The target is a putative bacterial ferredoxin-dependent glutamate synthase, possibly a single domain of it.

Target sequence: MVGERFAVRNSGAHAVVEGVGDHGCEYMTGGRVVILGRTGRNFAAGMSGGVAYVYDPDGELPANLNSEMVELETLDEDDADWLHGTIQVHVDATDSAVGQRILSDWSGQQRHFVKVMPRDYKRVLQAIALAERDGVDVDKAIMAAAHG

Starting minibinder sequence: MTLTLEFTGTTPAGEPLPPTTLTYDVDSEEEAMDQFHEALREYFGLEPDSEVIISQKPDDELFVLDDDGNRYRVRISLN

Predicted complex (target, then binder):
Amino acid sequence: MVGERFAVRNSGAHAVVEGVGDHGCEYMTGGRVVILGRTGRNFAAGMSGGVAYVYDPDGELPANLNSEMVELETLDEDDADWLHGTIQVHVDATDSAVGQRILSDWSGQQRHFVKVMPRDYKRVLQAIALAERDGVDVDKAIMAAAHG
Amino acid sequence: MTLTLEFTGTTPAGEPLPPTTLTYDVDSEEEAMDQFHEALREYFGLEPDSEVIISQKPDDELFVLDDDGNRYRVRISLN
Repeated sequence: MVGERFAVRNSGAHAVVEGVGDHGCEYMTGGRVVILGRTGRNFAAGMSGGVAYVYDPDGELPANLNSEMVELETLDEDDADWLHGTIQVHVDATDSAVGQRILSDWSGQQRHFVKVMPRDYKRVLQAIALAERDGVDVDKAIMAAAHG
Repeated sequence: MTLTLEFTGTTPAGEPLPPTTLTYDVDSEEEAMDQFHEALREYFGLEPDSEVIISQKPDDELFVLDDDGNRYRVRISLN
């Protein structure tokens, strides 16, 4: 079944899944992936872009993570708002029991999400923010950050 | 082996969309996964800034909410 590696090579969609096997988000280049359950081993291997959000109330993700290209972060307010809406879409579509439990206590449950952020992608995002603040060409800033 | 994707769906108003079936010959599960993601990208017109949301729980179906509010069910089989 292909579902275990669903998020592999995700480059343009947002996805919500309730767990993944080994090699989740492997070689991911874009999009946002929400995992409402367990991961397998070698999570985020080769992940160069996009963002993953993992529901990890037991703190198991660090042991499964390939940390060569990504770092773990806490959610900011925009992450939490986006996640809430996106999990609601998943619940509406699937009648997800885990999704419903998370949303029933969202203010308490959001602390259990871990943001998986590729270092290269973060560098590009930071370059965009500085370019917009300084009034310089965003496309050139992106190219410089990706090269550098 | 054969990867089959069956798309059904409805508009925001609840009207049925034409069903589509896509079939691919693949030589491995890895090839099936690559073809699966490419087929989704092409069918839904995915771009890096798309807001398409794909929902899956542990079964062989995806639910997709596209940028226009259409709701799809994608049934997946690999034999």

All structures and binding outcomes described here are computed predictions, not measurements.

The first variant puts glutamine in place of both Asp34 and Ile54 of the binder. Asp34, on the first helix, forms a salt bridge with target Arg9. Ile54, on the third strand, packs against target Phe6, Ala13 and Ala15 while its backbone pairs with target His14 and Val16. Predicted binding is far weaker than for the starting design, and no reliable complex emerges. Losing the charge pair or bringing a polar amide into a nonpolar patch could each be responsible.

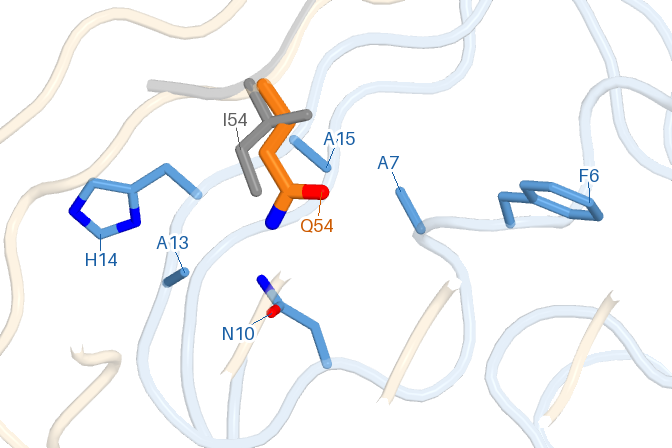
Glutamine in place of Ile54 near target Phe6, Ala13 and Ala15, with the old side chain gray, the new one orange and target residues blue. Each close-up shows one of several predicted models, with close polar atoms joined by dashes; the discussion ignores those that don't recur across predictions.

Next come asparagine in place of Ser55, which hydrogen-bonds to and rests against target His90, and glutamate in place of Asp60, a loop residue grazing target Met1. This variant is predicted to bind more weakly. Asn55 keeps the His90 contacts and Glu60 finds no steady partner, but packing on target Ala13, Val89 and Ala93 is lost elsewhere. The bulkier amide may push the surfaces slightly apart.

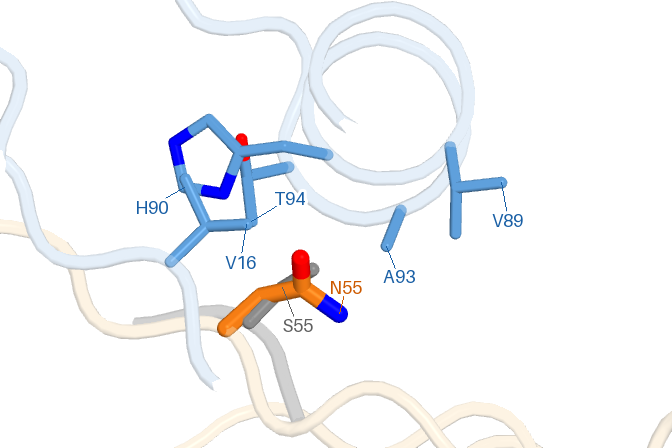
Asparagine in place of Ser55, with target Val89, His90 and Ala93.

Two loop edits follow: proline in place of Glu47 and leucine in place of Asp60, which only brush target Gly12 and Met1, respectively. The prediction is for much weaker binding, with no dependable pose. Such faint contacts do not explain the result, though either edit could alter a loop's shape.

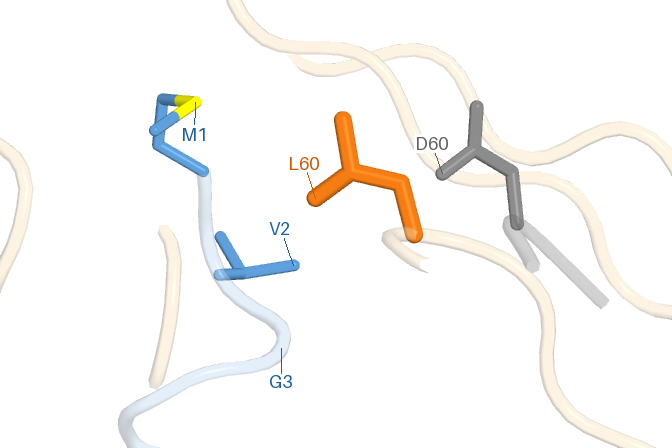
Leucine in place of Asp60, with target Met1, Val2 and Gly3.

On the third strand, leucine goes in place of Ile53, which packs on target Thr86 and Val89, and aspartate in place of Ile54, which lies against target Phe6, Ala13 and Ala15. The variant is predicted to bind far more weakly and cannot be placed with confidence. Both edits remove a beta-branched side chain that suits a strand, and burying aspartate's charge would probably be costly.

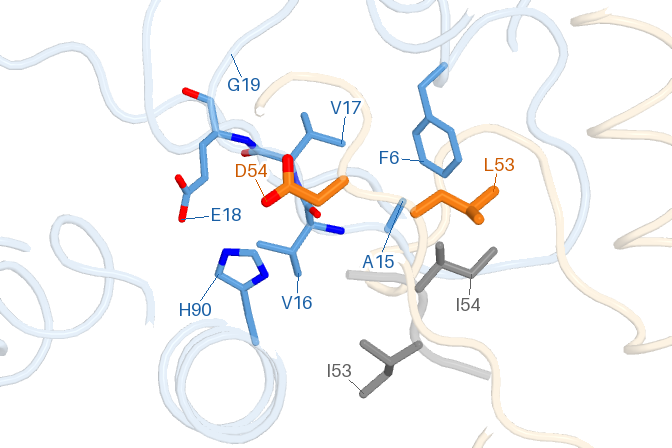
Leucine and aspartate in place of Ile53 and Ile54, laid onto the earlier pose near target Phe6, Ala15 and Val16.

Another variant has phenylalanine in place of Leu46, a loop residue packed on target Gly12 and Ala13, and glycine in place of Ser55, the partner of target His90. Binding is predicted to be much weaker, and the pose is uncertain. Glycine gives up the side-chain hydrogen bond and may loosen the strand, although phenylalanine could also contribute.

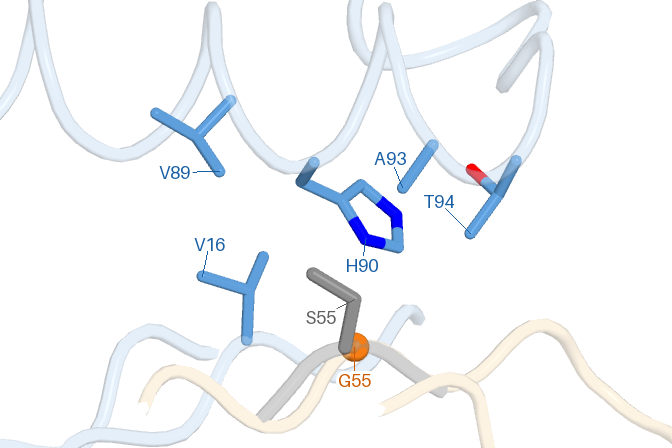
Glycine in place of Ser55, with target Val16, Val89 and His90.

Aspartate in place of Leu46 is combined with valine in place of Ile53 and arginine in place of Gln56. Leu46 covers target Gly12 and Ala13, Ile53 meets target Thr86 and Val89, and Gln56 pairs its backbone with target Val16. Far weaker binding is predicted, without a trustworthy complex. The new charges may sit poorly against these largely nonpolar surfaces.

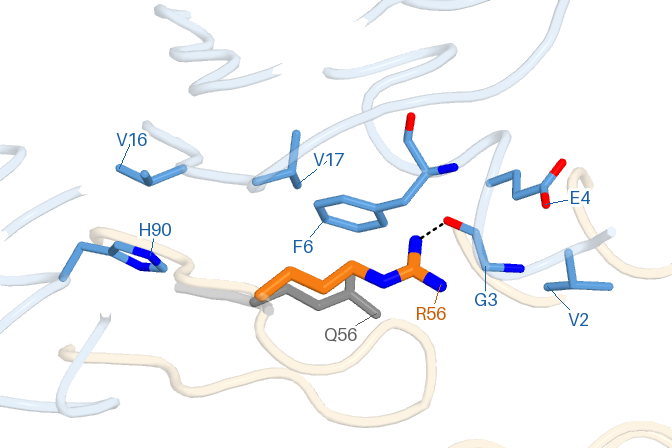
Arginine in place of Gln56, with target Phe6, Val16 and Val17.

Valine in place of Ile53 returns, now with tyrosine in place of Leu46 and aspartate in place of Arg41, a helix residue that hydrogen-bonds to target Ser11. This variant is predicted to bind about as tightly as the starting design, which remains the best design so far. Asp41 still bonds to Ser11, Tyr46 still covers target Gly12 and Ala13, and Val53 keeps target Val89 while trading Thr86 for His14. Binder His37 and Gln56 gain contacts with target Arg9 and Val17, respectively. Each replacement seems able to do its predecessor's job, so valine alone is unlikely to explain the previous result.

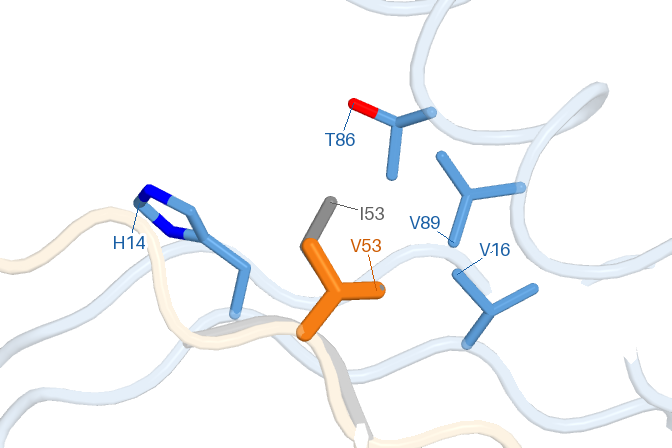
Valine in place of Ile53, with target His14, Thr86 and Val89.

The next edits are isoleucine in place of Ala32, glycine in place of Arg41 and tyrosine in place of Glu51. Ala32 hardly reaches target Val2, while Arg41 and Glu51 hydrogen-bond to target Ser11 and His14, respectively. Predicted binding falls sharply, and no convincing pose remains. Those hydrogen bonds may be lost, and glycine tends to destabilize a helix.

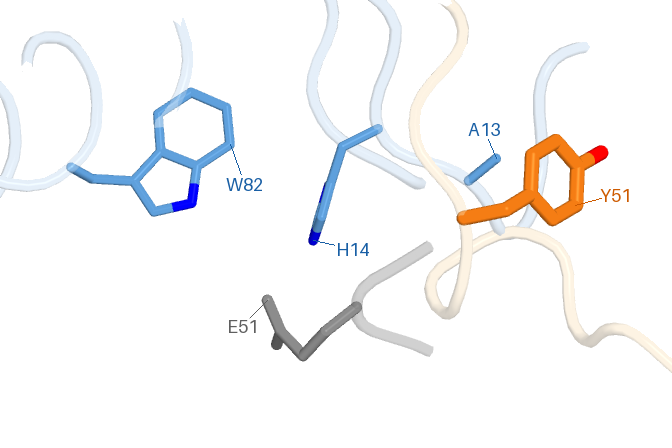
Tyrosine in place of Glu51, laid onto the earlier pose near target Ala13, His14 and Trp82.

Methionine in place of His37 is paired with valine in place of Leu65. From the first helix, His37 packs on target Phe6 and hydrogen-bonds to the backbone of target Phe6 and Val8; Leu65, on the fourth strand, packs on target Val89. The pair is predicted to bind more weakly. Met37 lies against target Phe6 and Arg9 without hydrogen bonding, Val65 scarcely reaches Val89, and packing on target Thr86 and Ala13 disappears. Both lost polar bonds and shorter reach are plausible causes.

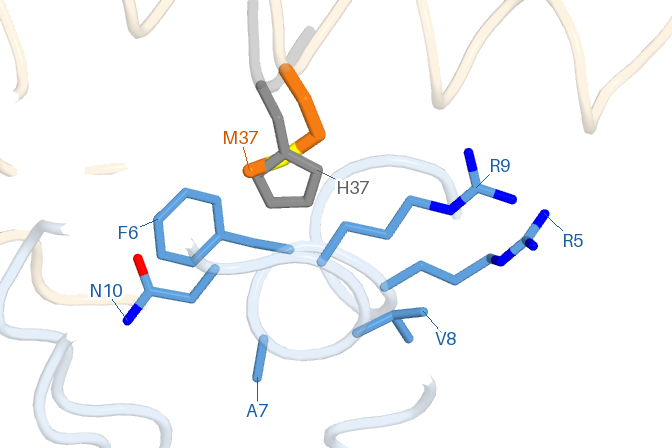
Methionine in place of His37, with target Phe6, Val8 and Arg9.

Asparagine in place of the same His37 comes with alanine in place of Val52, a loop residue whose backbone bonds to target His14. This variant is predicted to bind more tightly and becomes the best design so far, so both edits carry forward. Asn37 hydrogen-bonds to the backbone of target Ala7 and Arg9 and packs on target Val8 and Arg9. Ala52 retains the backbone bond, and binder Ser50 takes over from Ile54 in packing on target Ala13. A compact amide may suit the exposed backbone of this target loop, though alanine could share the credit.

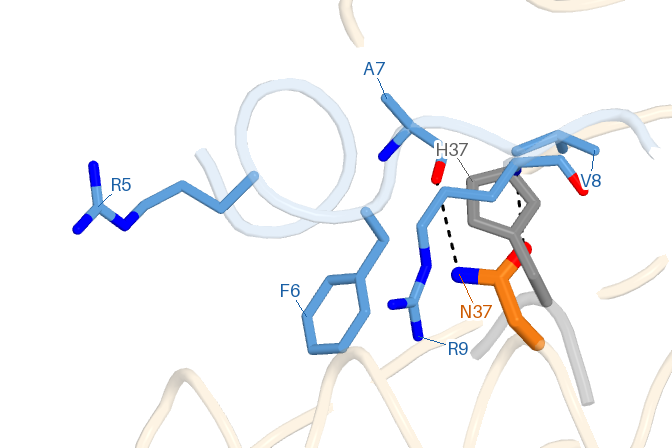
Asparagine in place of His37, with target Ala7, Val8 and Arg9.

On this new background, tyrosine goes in place of Lys57, which packs on target Thr94, and glutamate in place of Phe63, which covers target Ala93 and Thr94. The variant is predicted to bind much more weakly than the best design so far. Tyr57 touches target Glu18 and Thr94, and binder Gln56 gains target Val17, but Glu63 keeps only Ala93. A carboxylate is probably a poor substitute for an aromatic ring against the target's helix.

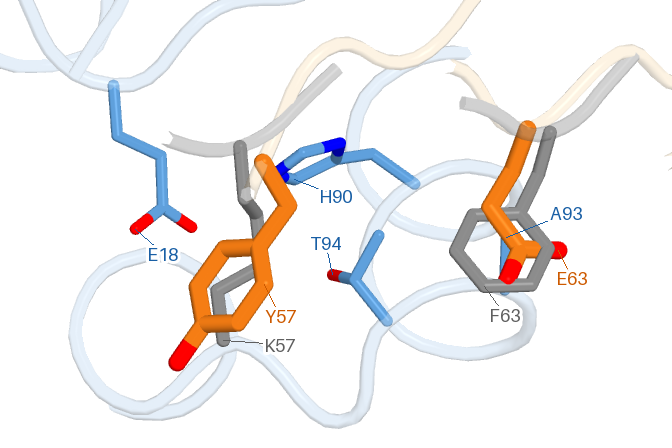
Tyrosine and glutamate in place of Lys57 and Phe63, with target Glu18, Ala93 and Thr94.

Tyrosine in place of Asn37 and leucine in place of Ser55 change residues that hydrogen-bond to the target's Ala7 and Arg9 backbone and to its His90, respectively. Here the predicted binding is far weaker. Tyr37 merely grazes target Phe6. Leu55 packs on target Val16, Val89 and His90 without a hydrogen bond, while binder Ile53 and Phe63 lose contacts with the target's helix. The larger side chains appear to sacrifice polar bonds and displace their neighbors.

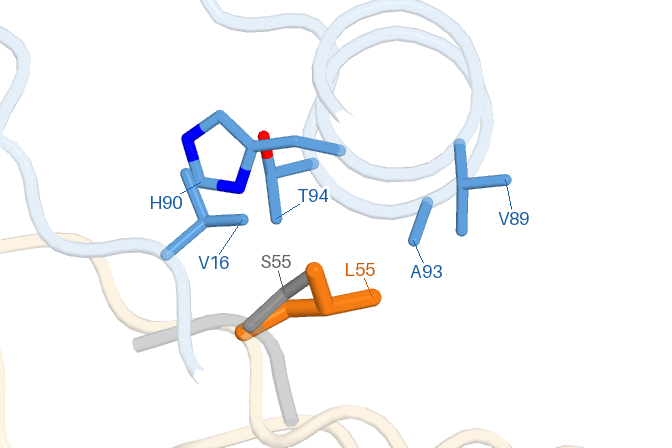
Leucine in place of Ser55, with target Val16, Val89 and His90.

Glutamine is then tried in place of both Leu46, which rests on target Ala13, and Glu51, which hydrogen-bonds to target His14. The result is much weaker predicted binding. Both glutamines barely meet those partners. Binder Ser50 gains a backbone bond to His14 but leaves Ala13, and Ile53 leaves His14. This stretch may need nonpolar cover over Ala13, a carboxylate beside His14, or both.

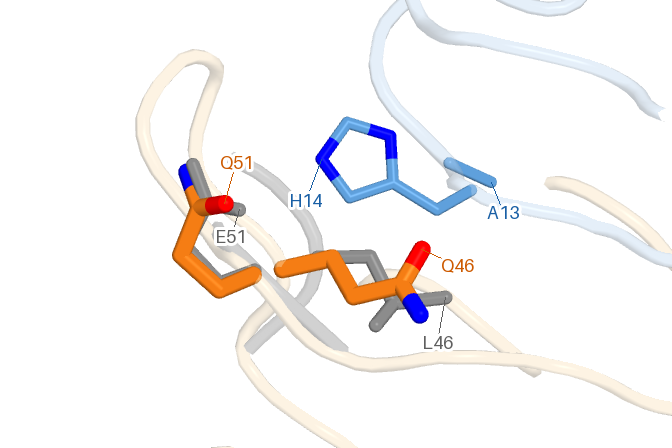
Glutamine in place of Leu46 and Glu51, with target Ala13 and His14.

A further variant carries glycine in place of Ala32, isoleucine in place of Pro48 and arginine in place of Asp60. Ala32 skims target Phe6, Pro48 skims the target loop from Ser11 to Ala13, and Asp60 has no steady partner. It is predicted to bind far more weakly, with no settled pose. The contacts offer little explanation; a more flexible helix or loop is one possibility.

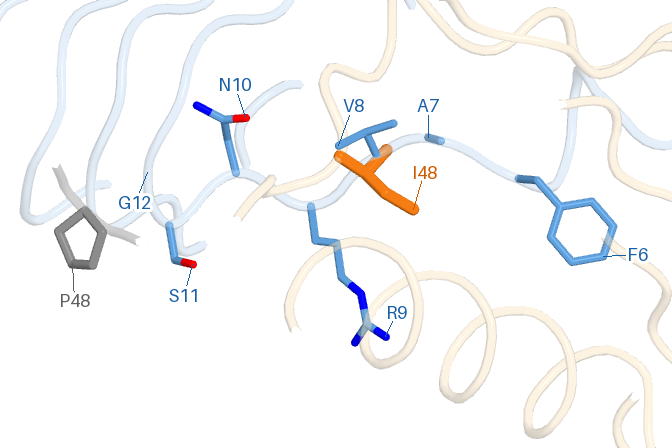
Isoleucine in place of Pro48, laid onto the earlier pose near target Asn10, Ser11 and Gly12.

Tryptophan in place of Gln56 accompanies proline in place of Leu65. Gln56 now hydrogen-bonds to the backbone of target Phe6 besides pairing with target Val16, and Leu65 packs on target Val89. Much weaker binding is predicted, and the complex is poorly defined. Proline lacks the backbone hydrogen that strand pairing uses and may disrupt the binder's sheet, so tryptophan cannot be judged separately.

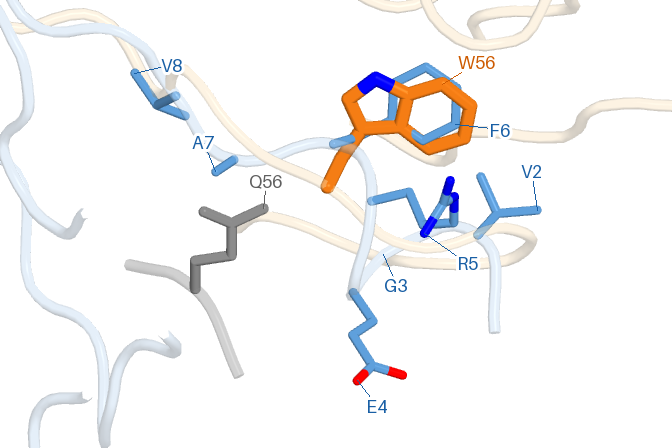
Tryptophan in place of Gln56, laid onto the earlier pose near target Gly3, Arg5 and Phe6.

With methionine in place of Leu46 and leucine in place of Glu51, the partners of target Ala13 and His14 change again. The variant is predicted to bind far more weakly and yields no credible pose. Methionine stays nonpolar, whereas leucine cannot hydrogen-bond to His14, making the loss of glutamate the likelier cause.

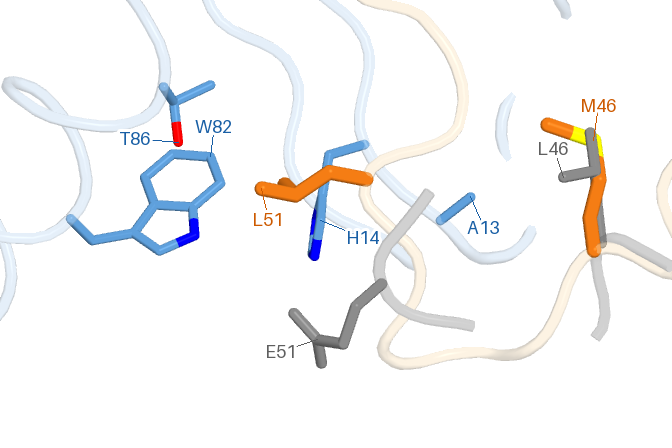
Methionine and leucine in place of Leu46 and Glu51, laid onto the earlier pose near target Ala13 and His14.

Tyrosine in place of Gln56, which bonds to the backbone of target Phe6 and Val16, arrives with arginine in place of Thr23 and proline in place of Asp59. Thr23, on the second strand, and Asp59, in a loop, have no steady target contact. Tighter binding is predicted, and all three edits pass into the new best design so far. Tyr56 keeps the Val16 pairing and packs on target Phe6 and Val17, while binder Phe36 leaves Phe6. The ring plausibly fills a nonpolar space there, although Arg23 and Pro59, still out of steady contact, may help through the binder's fold.

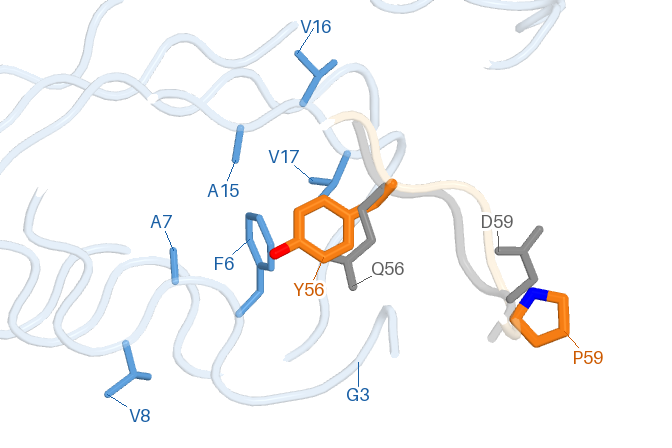
Tyrosine and proline in place of Gln56 and Asp59, with target Phe6, Val16 and Val17.

That design then receives tyrosine in place of Phe36, proline in place of Ser55 and serine in place of Lys57. Phe36 has no steady partner, Ser55 bonds to target His90, and Lys57 packs on target Thr94 and bonds to its backbone. Predicted binding drops steeply, leaving no reliable pose. Proline may distort the pairing strand, and serine is probably too short to replace lysine.

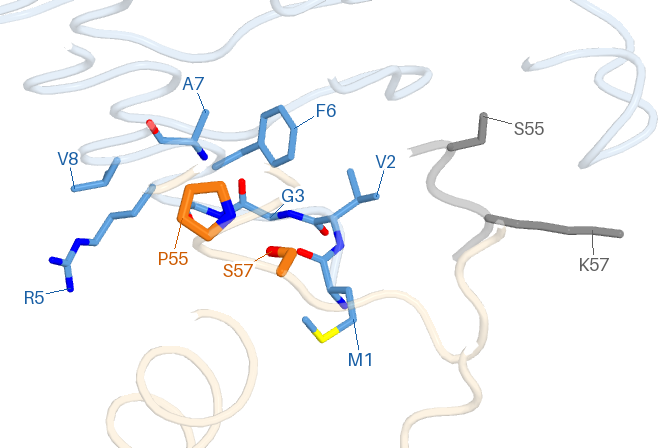
Proline and serine in place of Ser55 and Lys57, laid onto the earlier pose and shown with target Met1 through Val8.

Isoleucine in place of Ser50 joins leucine in place of Ile53 and tryptophan in place of Phe63. Ser50 touches target Ala13, Ile53 packs on target His14, Thr86 and Val89, and Phe63 covers target Ala93 and Thr94. This combination is predicted to bind much more weakly, and its placement is uncertain. Added bulk or altered branching may spoil a close fit.

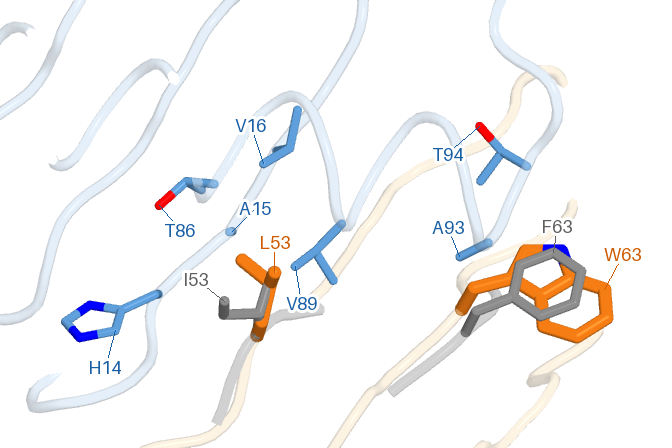
Leucine and tryptophan in place of Ile53 and Phe63, with target His14, Val89, Ala93 and Thr94.

The best design overall carries Arg23, Asn37, Ala52, Tyr56 and Pro59. It has a confidently modelled interface and is predicted to bind far more tightly than the starting design.

Final sequence: MTLTLEFTGTTPAGEPLPPTTLRYDVDSEEEAMDQFNEALREYFGLEPDSEAIISYKPPDELFVLDDDGNRYRVRISLN

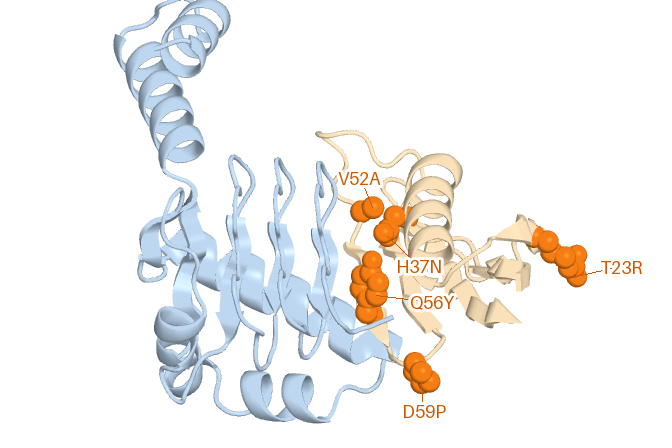
The final complex, with the target pale blue, the binder pale orange and side chains that differ from the start as orange spheres.

The predictions favor a binder that pairs its backbone with the target's strand at His14 and Val16, through binder positions 52, 54 and 56. Along this stretch, they favor isoleucine at 54 against target Ala15, tyrosine at 56 against target Phe6 and Val17, and glutamate at 51 to hydrogen-bond with target His14. Leucine at 46 covers target Ala13; tyrosine was tolerated there in one combination.

Against the target's helix, the favored side chains are a beta-branched one at 53 and leucine at 65 for target Val89, a small serine at 55 for target His90, and lysine at 57 and phenylalanine at 63 around target Thr94. On the binder's first helix, Glu30 forms a salt bridge with target Arg5 and Met33 packs on target Met1. Asparagine fares best at 37, although its loop contacts are not evident in the final model.

Since edits always came in groups, these preferences are inferences. The predictions argue against polar or charged residues at 46, 54 and 63 that give up nonpolar packing, against replacing Glu51 or Ser55, and against proline in the contacting strands or glycine in the first helix.